Side-chain substitutions in a minibinder against a PPOX class F420-dependent enzyme

The target was a PPOX class F420-dependent enzyme from Actinomycetes, or possibly one domain of it. Its binding site combined strands and adjoining loops with a helical flank rich in basic and aliphatic side chains.

Target sequence: MTTITAEKVRSFLDEGGRTGKVGYLGLDGRPLVVPVWFARDGDRIVFNTSADSAKATAIARDPRLAMCVDEQSGRTFVQIQGSAETTAEQAEVLRVATTVAARYVGAEKAERVGGKIAGPGQLAVYLRPTRVVTSGDLSE

Starting minibinder, 72 residues: SEEELIEFLLEQKDDFESYEDFQIFAWAYLMQNLGGRPAPKVIKKLSKEEKKILKEVLKKFGLYQKEYEKAF

Predicted structure:
Amino acid sequence: MTTITAEKVRSFLDEGGRTGKVGYLGLDGRPLVVPVWFARDGDRIVFNTSADSAKATAIARDPRLAMCVDEQSGRTFVQIQGSAETTAEQAEVLRVATTVAARYVGAEKAERVGGKIAGPGQLAVYLRPTRVVTSGDLSE
Amino acid sequence: SEEELIEFLLEQKDDFESYEDFQIFAWAYLMQNLGGRPAPKVIKKLSKEEKKILKEVLKKFGLYQKEYEKAF
Repeated sequence: MTTITAEKVRSFLDEGGRTGKVGYLGLDGRPLVVPVWFARDGDRIVFNTSADSAKATAIARDPRLAMCVDEQSGRTFVQIQGSAETTAEQAEVLRVATTVAARYVGAEKAERVGGKIAGPGQLAVYLRPTRVVTSGDLSE
Repeated sequence: SEEELIEFLLEQKDDFESYEDFQIFAWAYLMQNLGGRPAPKVIKKLSKEEKKILKEVLKKFGLYQKEYEKAF
């Protein structure tokens, strides 16, 4: 069974620079997809967003999300299907923001960038995978 | 509000070691909070200097949309 902790999948997700294309259902049931900065946090995917964002509003209505992470060549991808939980707890918002930022700006800048992202009204989002689909090069 | 999110973003301009570091933060902030796509109606309300700063970030990171020509 493919999981986000399986070594090839984990390595692909942990390699920096890739955005997650998060899919959710809009207010009228339309499928919508936007990119986000994310990180793998153990067996979950994490990211931040404002409580006022379209993503946060959609999650409050229906917690089901999908995320696709791909790369430039078009050969490799991971699709994560699951449900989201959120928290406004400031310590977790800051931790998640810093963890996510480190993946894109590096460890040295992560605290400053993460601290700015983790401002008032921000949520931490935890995507708990229920199904993971990958390109063939990541299976084994 | 989106107006408050963009105001907060632009207020951080001078809190970074370099302008490029601010721009990287701004990219992250736009992605996480606005889907990388600030609304044209909010852009129209920005000052001339704020518009310049935001436009530079949007162009640098491939977020500048053709519809923005009327907002900036």

The strands and loops presented target residues W37, N48, T49, S50, D52 and Q122, while the flank carried K109, R112, V113, K116 and I117. The binder met them with its first two helices and the loop between them. Each candidate made one substitution in the working design, meaning the best design up to that point. All structures and outcomes here are model predictions, and experiments might show something different.

Given F25Q, the first candidate was expected to bind less well than the starting design. F25, in the binder's second helix, had rested against target K116 and I117, and with glutamine there the binder could not be placed reliably. A polar amide was probably a poor match for isoleucine and the hydrocarbon stem of lysine.

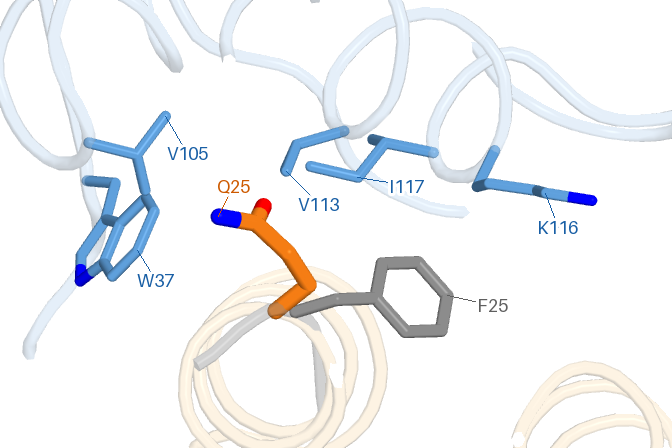
F25Q is overlaid on the earlier pose near target W37, K116 and I117, with the old side chain gray, the new one orange and target residues blue. Throughout, dashed lines are the polar contacts of just the one model drawn; the description keeps to bonds found in a majority of the models.

Under D15S, predicted affinity rose. Aspartate in the binder's connecting loop had lain against target K116 and formed a salt bridge with it, whereas serine only grazed that lysine. Losing a salt bridge does not explain a gain, though the smaller residue may have let the loop settle more comfortably. D15S entered the working design.

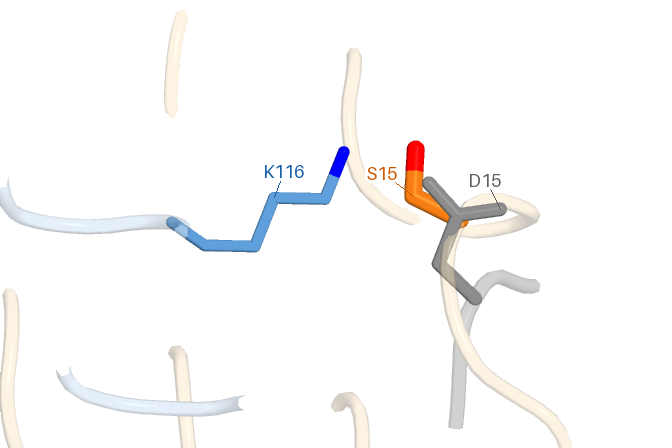
D15S is shown beside target K116.

My read on L5K was a probable loss of affinity. Leucine in the binder's first helix had leaned on target S50, and the lysine variant had no dependable pose. Putting a charge where a nonpolar group had covered the surface may have carried a desolvation cost.

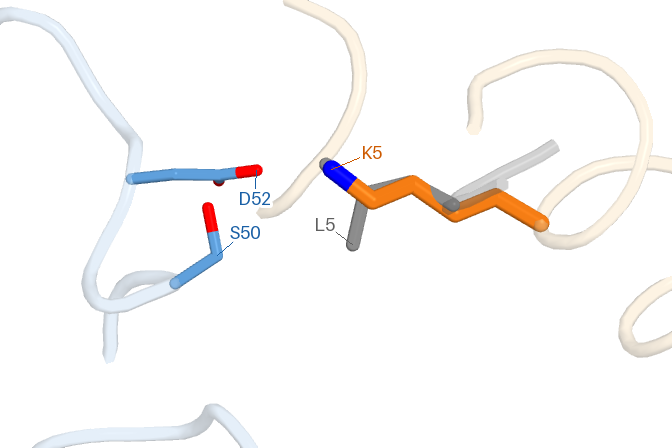
L5K is shown with target S50 and D52.

Relative to the working design, Q12D was predicted to disfavor complex formation strongly. Q12, in the binder's first helix, had hydrogen-bonded to target K116 at the start but by now only brushed it. Aspartate gave no credible complex despite its complementary charge, perhaps because it is short and a poor helix former.

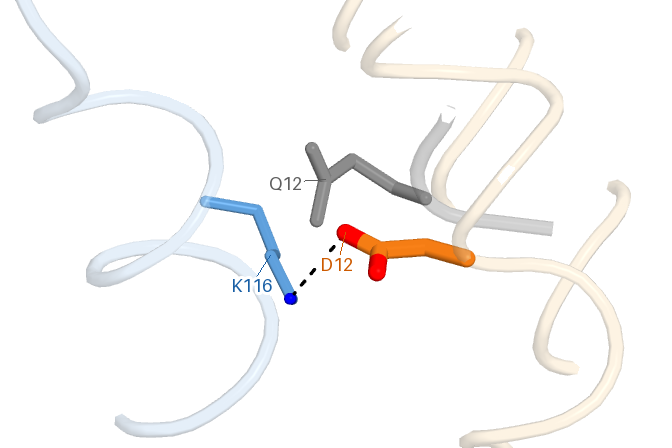
Q12D is shown next to target K116.

Q12F went down as a much worse binder in the prediction. Glutamine's light touch on target K116 gave way to an uncertain placement of the whole binder. So slight a contact hardly accounts for the loss, but a rigid ring may have been too bulky here.

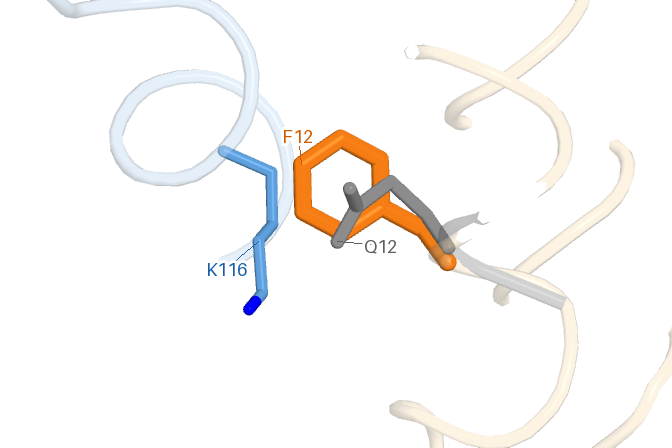
Q12F is superimposed on the earlier pose beside target K116.

With S1P, the candidate was expected to fall short of the working design. The binder's first residue had made a backbone hydrogen bond to target D52, and no trustworthy pose emerged with proline. Proline ties its backbone nitrogen into a ring, which could have disturbed that bond.

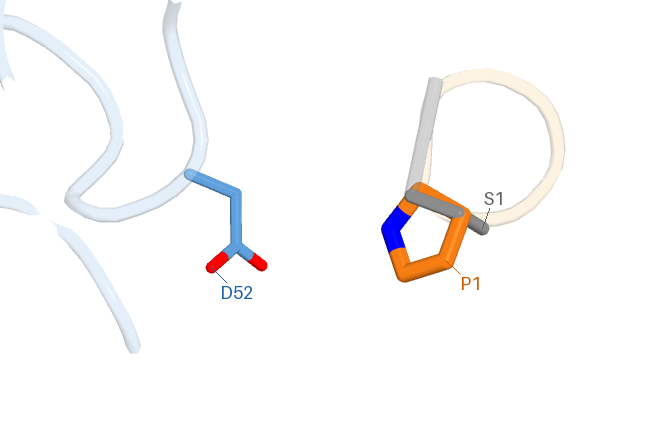
S1P is shown with target D52.

Under F25E, computed affinity dropped steeply. The binder gave up the ring that had covered target K116 and I117, and its position became uncertain. The nearby basic residues apparently could not compensate for bringing a carboxylate onto a nonpolar patch.

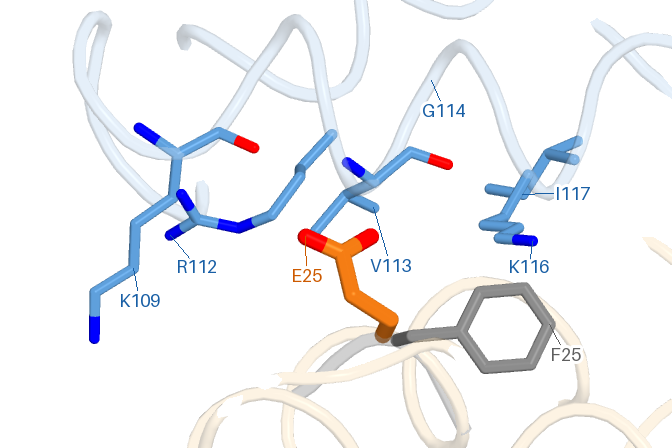
F25E is laid onto the earlier pose among target K109, R112, V113, K116 and I117.

I read D21E as a large loss in predicted affinity. Aspartate in the binder's second helix had formed salt bridges with target K109 and R112, while the glutamate variant found no convincing arrangement. Since the charge was unchanged, the extra methylene presumably spoiled the local geometry.

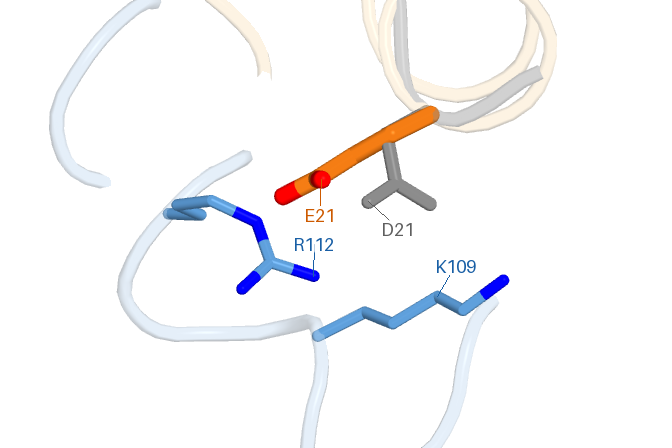
D21E is overlaid on the earlier pose with target K109 and R112.

Compared with the working design, Y29M made the modelled complex far less favorable. Y29, in the binder's second helix, had only skimmed target I117, yet methionine left the binding mode unresolved. The contacts do not explain this, although the ring may have supported the binder's own fold.

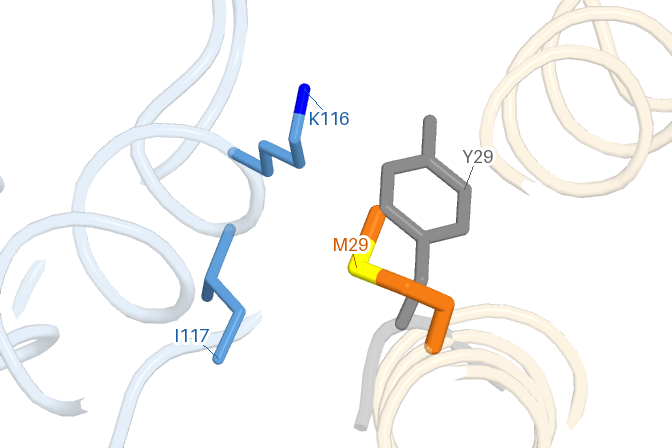
Y29M is shown near target K116 and I117.

N33S registered as a much weaker predicted binder. This asparagine in the second helix had sat against target S50, hydrogen-bonding to its backbone and to target Q122. Serine yielded no reliable pose and was probably too short to span those partners as the amide had.

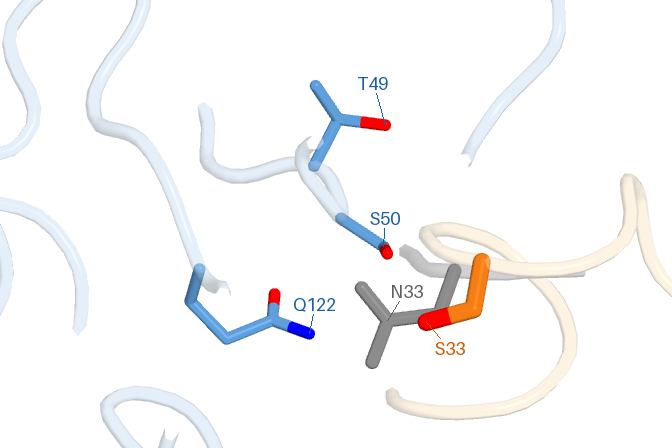
N33S is shown with target T49, S50 and Q122.

Given F8Y, the candidate was expected to surpass the working design. Phenylalanine in the binder's first helix had scarcely reached target K116. Tyrosine hydrogen-bonded to the K116 backbone and settled against K116, G119 and P120, although binder M31 lost contact with target W37. The added hydroxyl plausibly anchored the ring where the target helix gives way to a loop, a place where backbone groups are often free to take a partner. F8Y was carried forward alongside D15S.

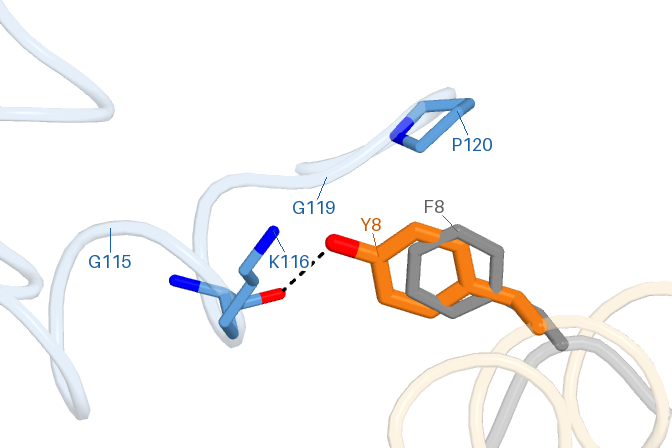
F8Y is shown with target G115, K116, G119 and P120.

Under Q12E, predicted affinity declined. Binder Q12, now hydrogen-bonded to target K116 again, was replaced by a glutamate that lay along the lysine and formed a salt bridge. Elsewhere, binder I24 gained contact with target V105, while binder Q32 lost contact with target V36. The ion pair may not have repaid the cost of desolvating its charges, or the accompanying shift may have been unfavorable.

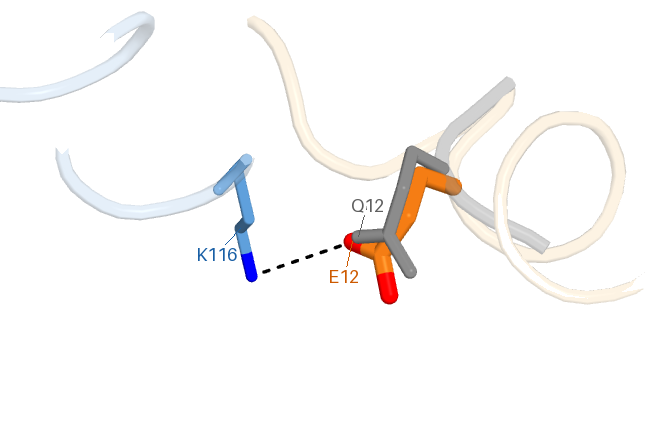
Q12E is shown beside target K116.

My reading of Y29L was a severe loss of predicted affinity. The binder's tyrosine had made only glancing contacts with target K116, I117 and Q122, and the leucine variant could not be positioned with any certainty. Taken with methionine, this suggested that hydrophobicity alone could not replace the tyrosine.

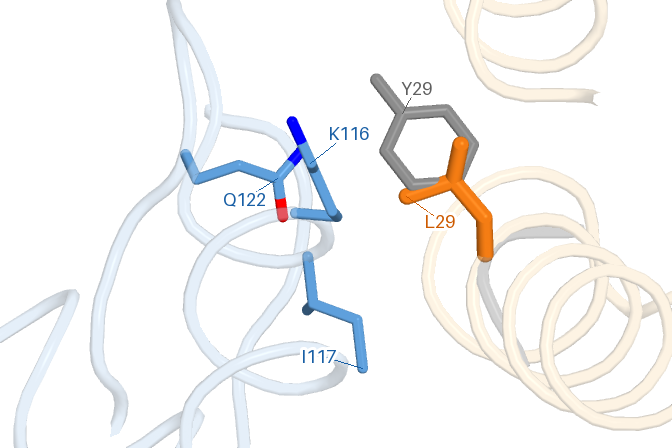
Y29L is shown with target K116, I117 and Q122.

Relative to the working design, F25D was computed to weaken association greatly. Removing the binder's ring from target K116 and I117 again left no well-defined complex. Glutamine, glutamate and aspartate all pointed to a need for nonpolar surface here, with the acids tolerated least.

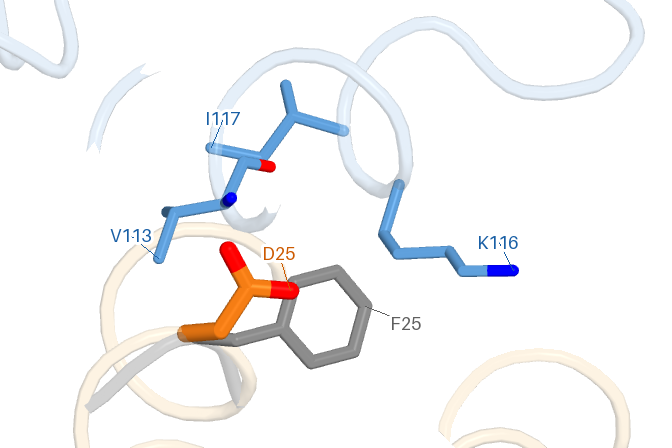
F25D is superimposed on the earlier pose near target V113, K116 and I117.

M31L came out as a far better binder in the prediction. Methionine in the binder's second helix had rested on target P35, whereas leucine instead made a backbone hydrogen bond to target K55. Either residue could supply that backbone, so the contacts explain the gain only in part. The shorter, branched side chain may have let this stretch of helix seat more closely. M31L joined the working design.

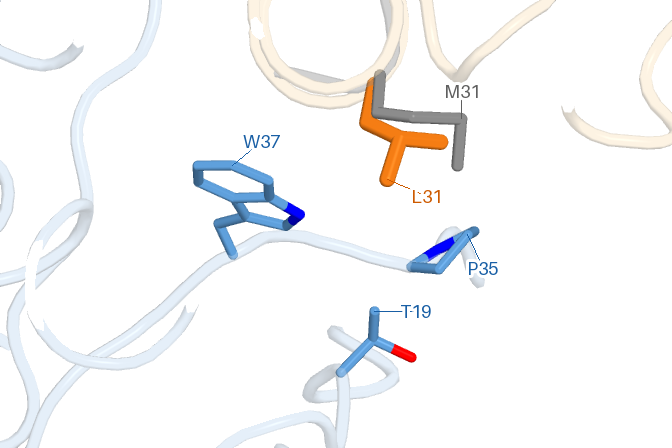
M31L is shown with target T19, P35 and W37.

With N33A, the candidate was expected to trail the working design in binding. Alanine gave up the hydrogen bonds to target S50 and Q122 and only brushed S50 and S53. Binder Y29 picked up a hydrogen bond to Q122 and binder Q12 settled against target K116, but binder Q32 lost its hold on target V36 and W37. The asparagine therefore seemed to help position its neighbor as well as make its own bonds.

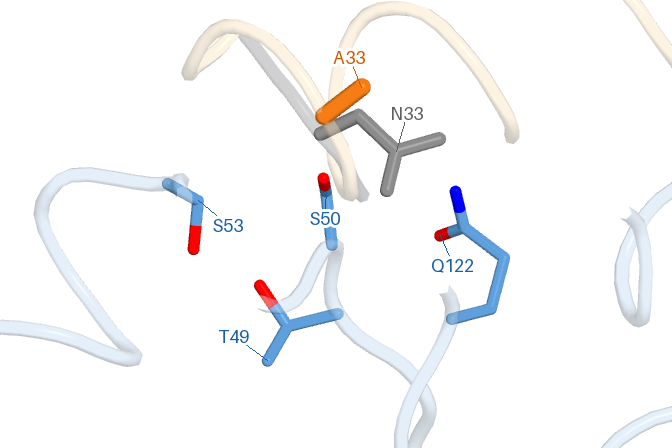
N33A is shown among target T49, S50, S53 and Q122.

Under F16Y, modelled affinity fell sharply. Phenylalanine in the binder's connecting loop had nestled against target R112, V113 and K116. Tyrosine kept only R112, and binder Y8 lost contact with target G119. The same hydroxyl that had found a backbone partner at position 8 found none here, and probably displaced the ring from a snug nonpolar seat.

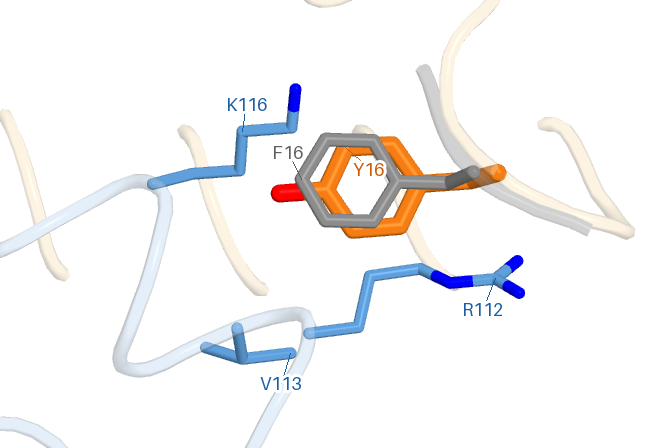
F16Y is shown with target R112, V113 and K116.

My read on S15E was no real difference in predicted affinity. Glutamate kept the backbone hydrogen bond that the binder's serine now made to target R112, and added packing and a salt bridge with target K116. That bridge appeared to be worth little, and negative charge alone was unlikely to explain why aspartate had fared worse earlier. Serine stayed.

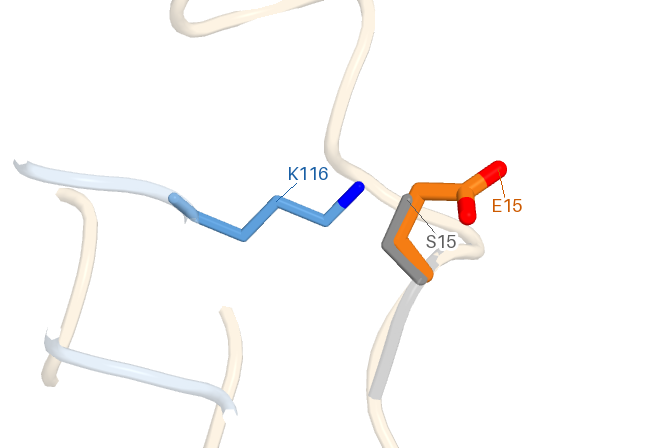
S15E is shown next to target K116.

Against the working design, Q65K seemed to leave modelled complex formation unaffected. Neither glutamine nor lysine made lasting contact with the target from this loop near the binder's C terminus, which fits a neutral result. The substitution was not kept.

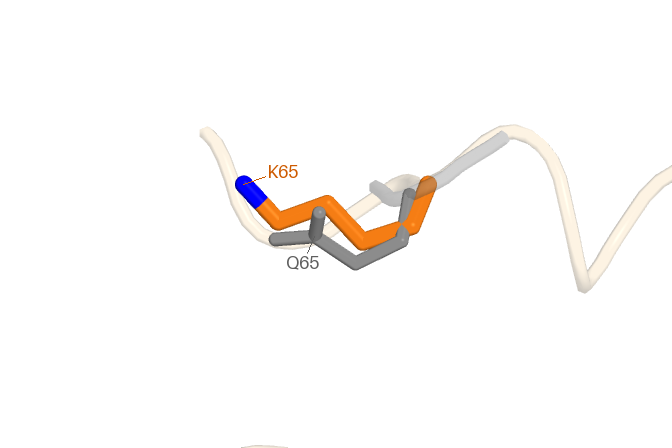
Q65K is shown with no target residue close enough to draw.

The best design overall carried F8Y+D15S+M31L. It was predicted to bind far better than the start, and its interface was modelled with confidence.

Final sequence: SEEELIEYLLEQKDSFESYEDFQIFAWAYLLQNLGGRPAPKVIKKLSKEEKKILKEVLKKFGLYQKEYEKAF

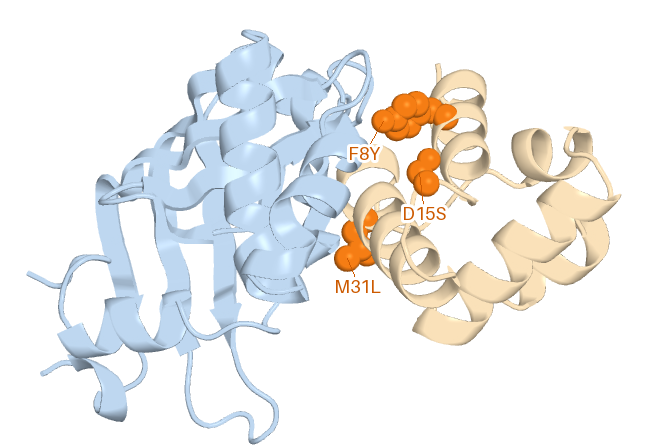
The whole final complex is shown with the target pale blue, the binder pale orange and the side chains of F8Y+D15S+M31L as orange spheres.

Along the target's helical flank, the predictions favored aromatic side chains on the binder: phenylalanine at 16 and 25 to cover V113, I117 and the stems of R112 and K116, and tyrosine at 8 to reach the K116 backbone. They also preferred the short aspartate at binder position 21 opposite target K109, neutral glutamine at 12, and tyrosine at 29 despite its sparse contacts. Serine and glutamate served about equally at 15.

Across the strands and loops, they favored leucine at binder positions 5 and 31, serine over proline at 1, and asparagine at 33 to link target S50 and Q122. Binder Q32 hydrogen-bonded to target W37, N48, T49 and K55, and binder I24, W27 and A28 gathered around W37, though none of these binder positions was varied. The changes to avoid were polar or acidic residues at 25, a hydroxyl on the ring at 16, lysine at 5, aliphatic replacements at 29, a longer acid at 21 and shorter side chains at 33. Basic as the flank was, no acid introduced near target K116 improved predicted binding.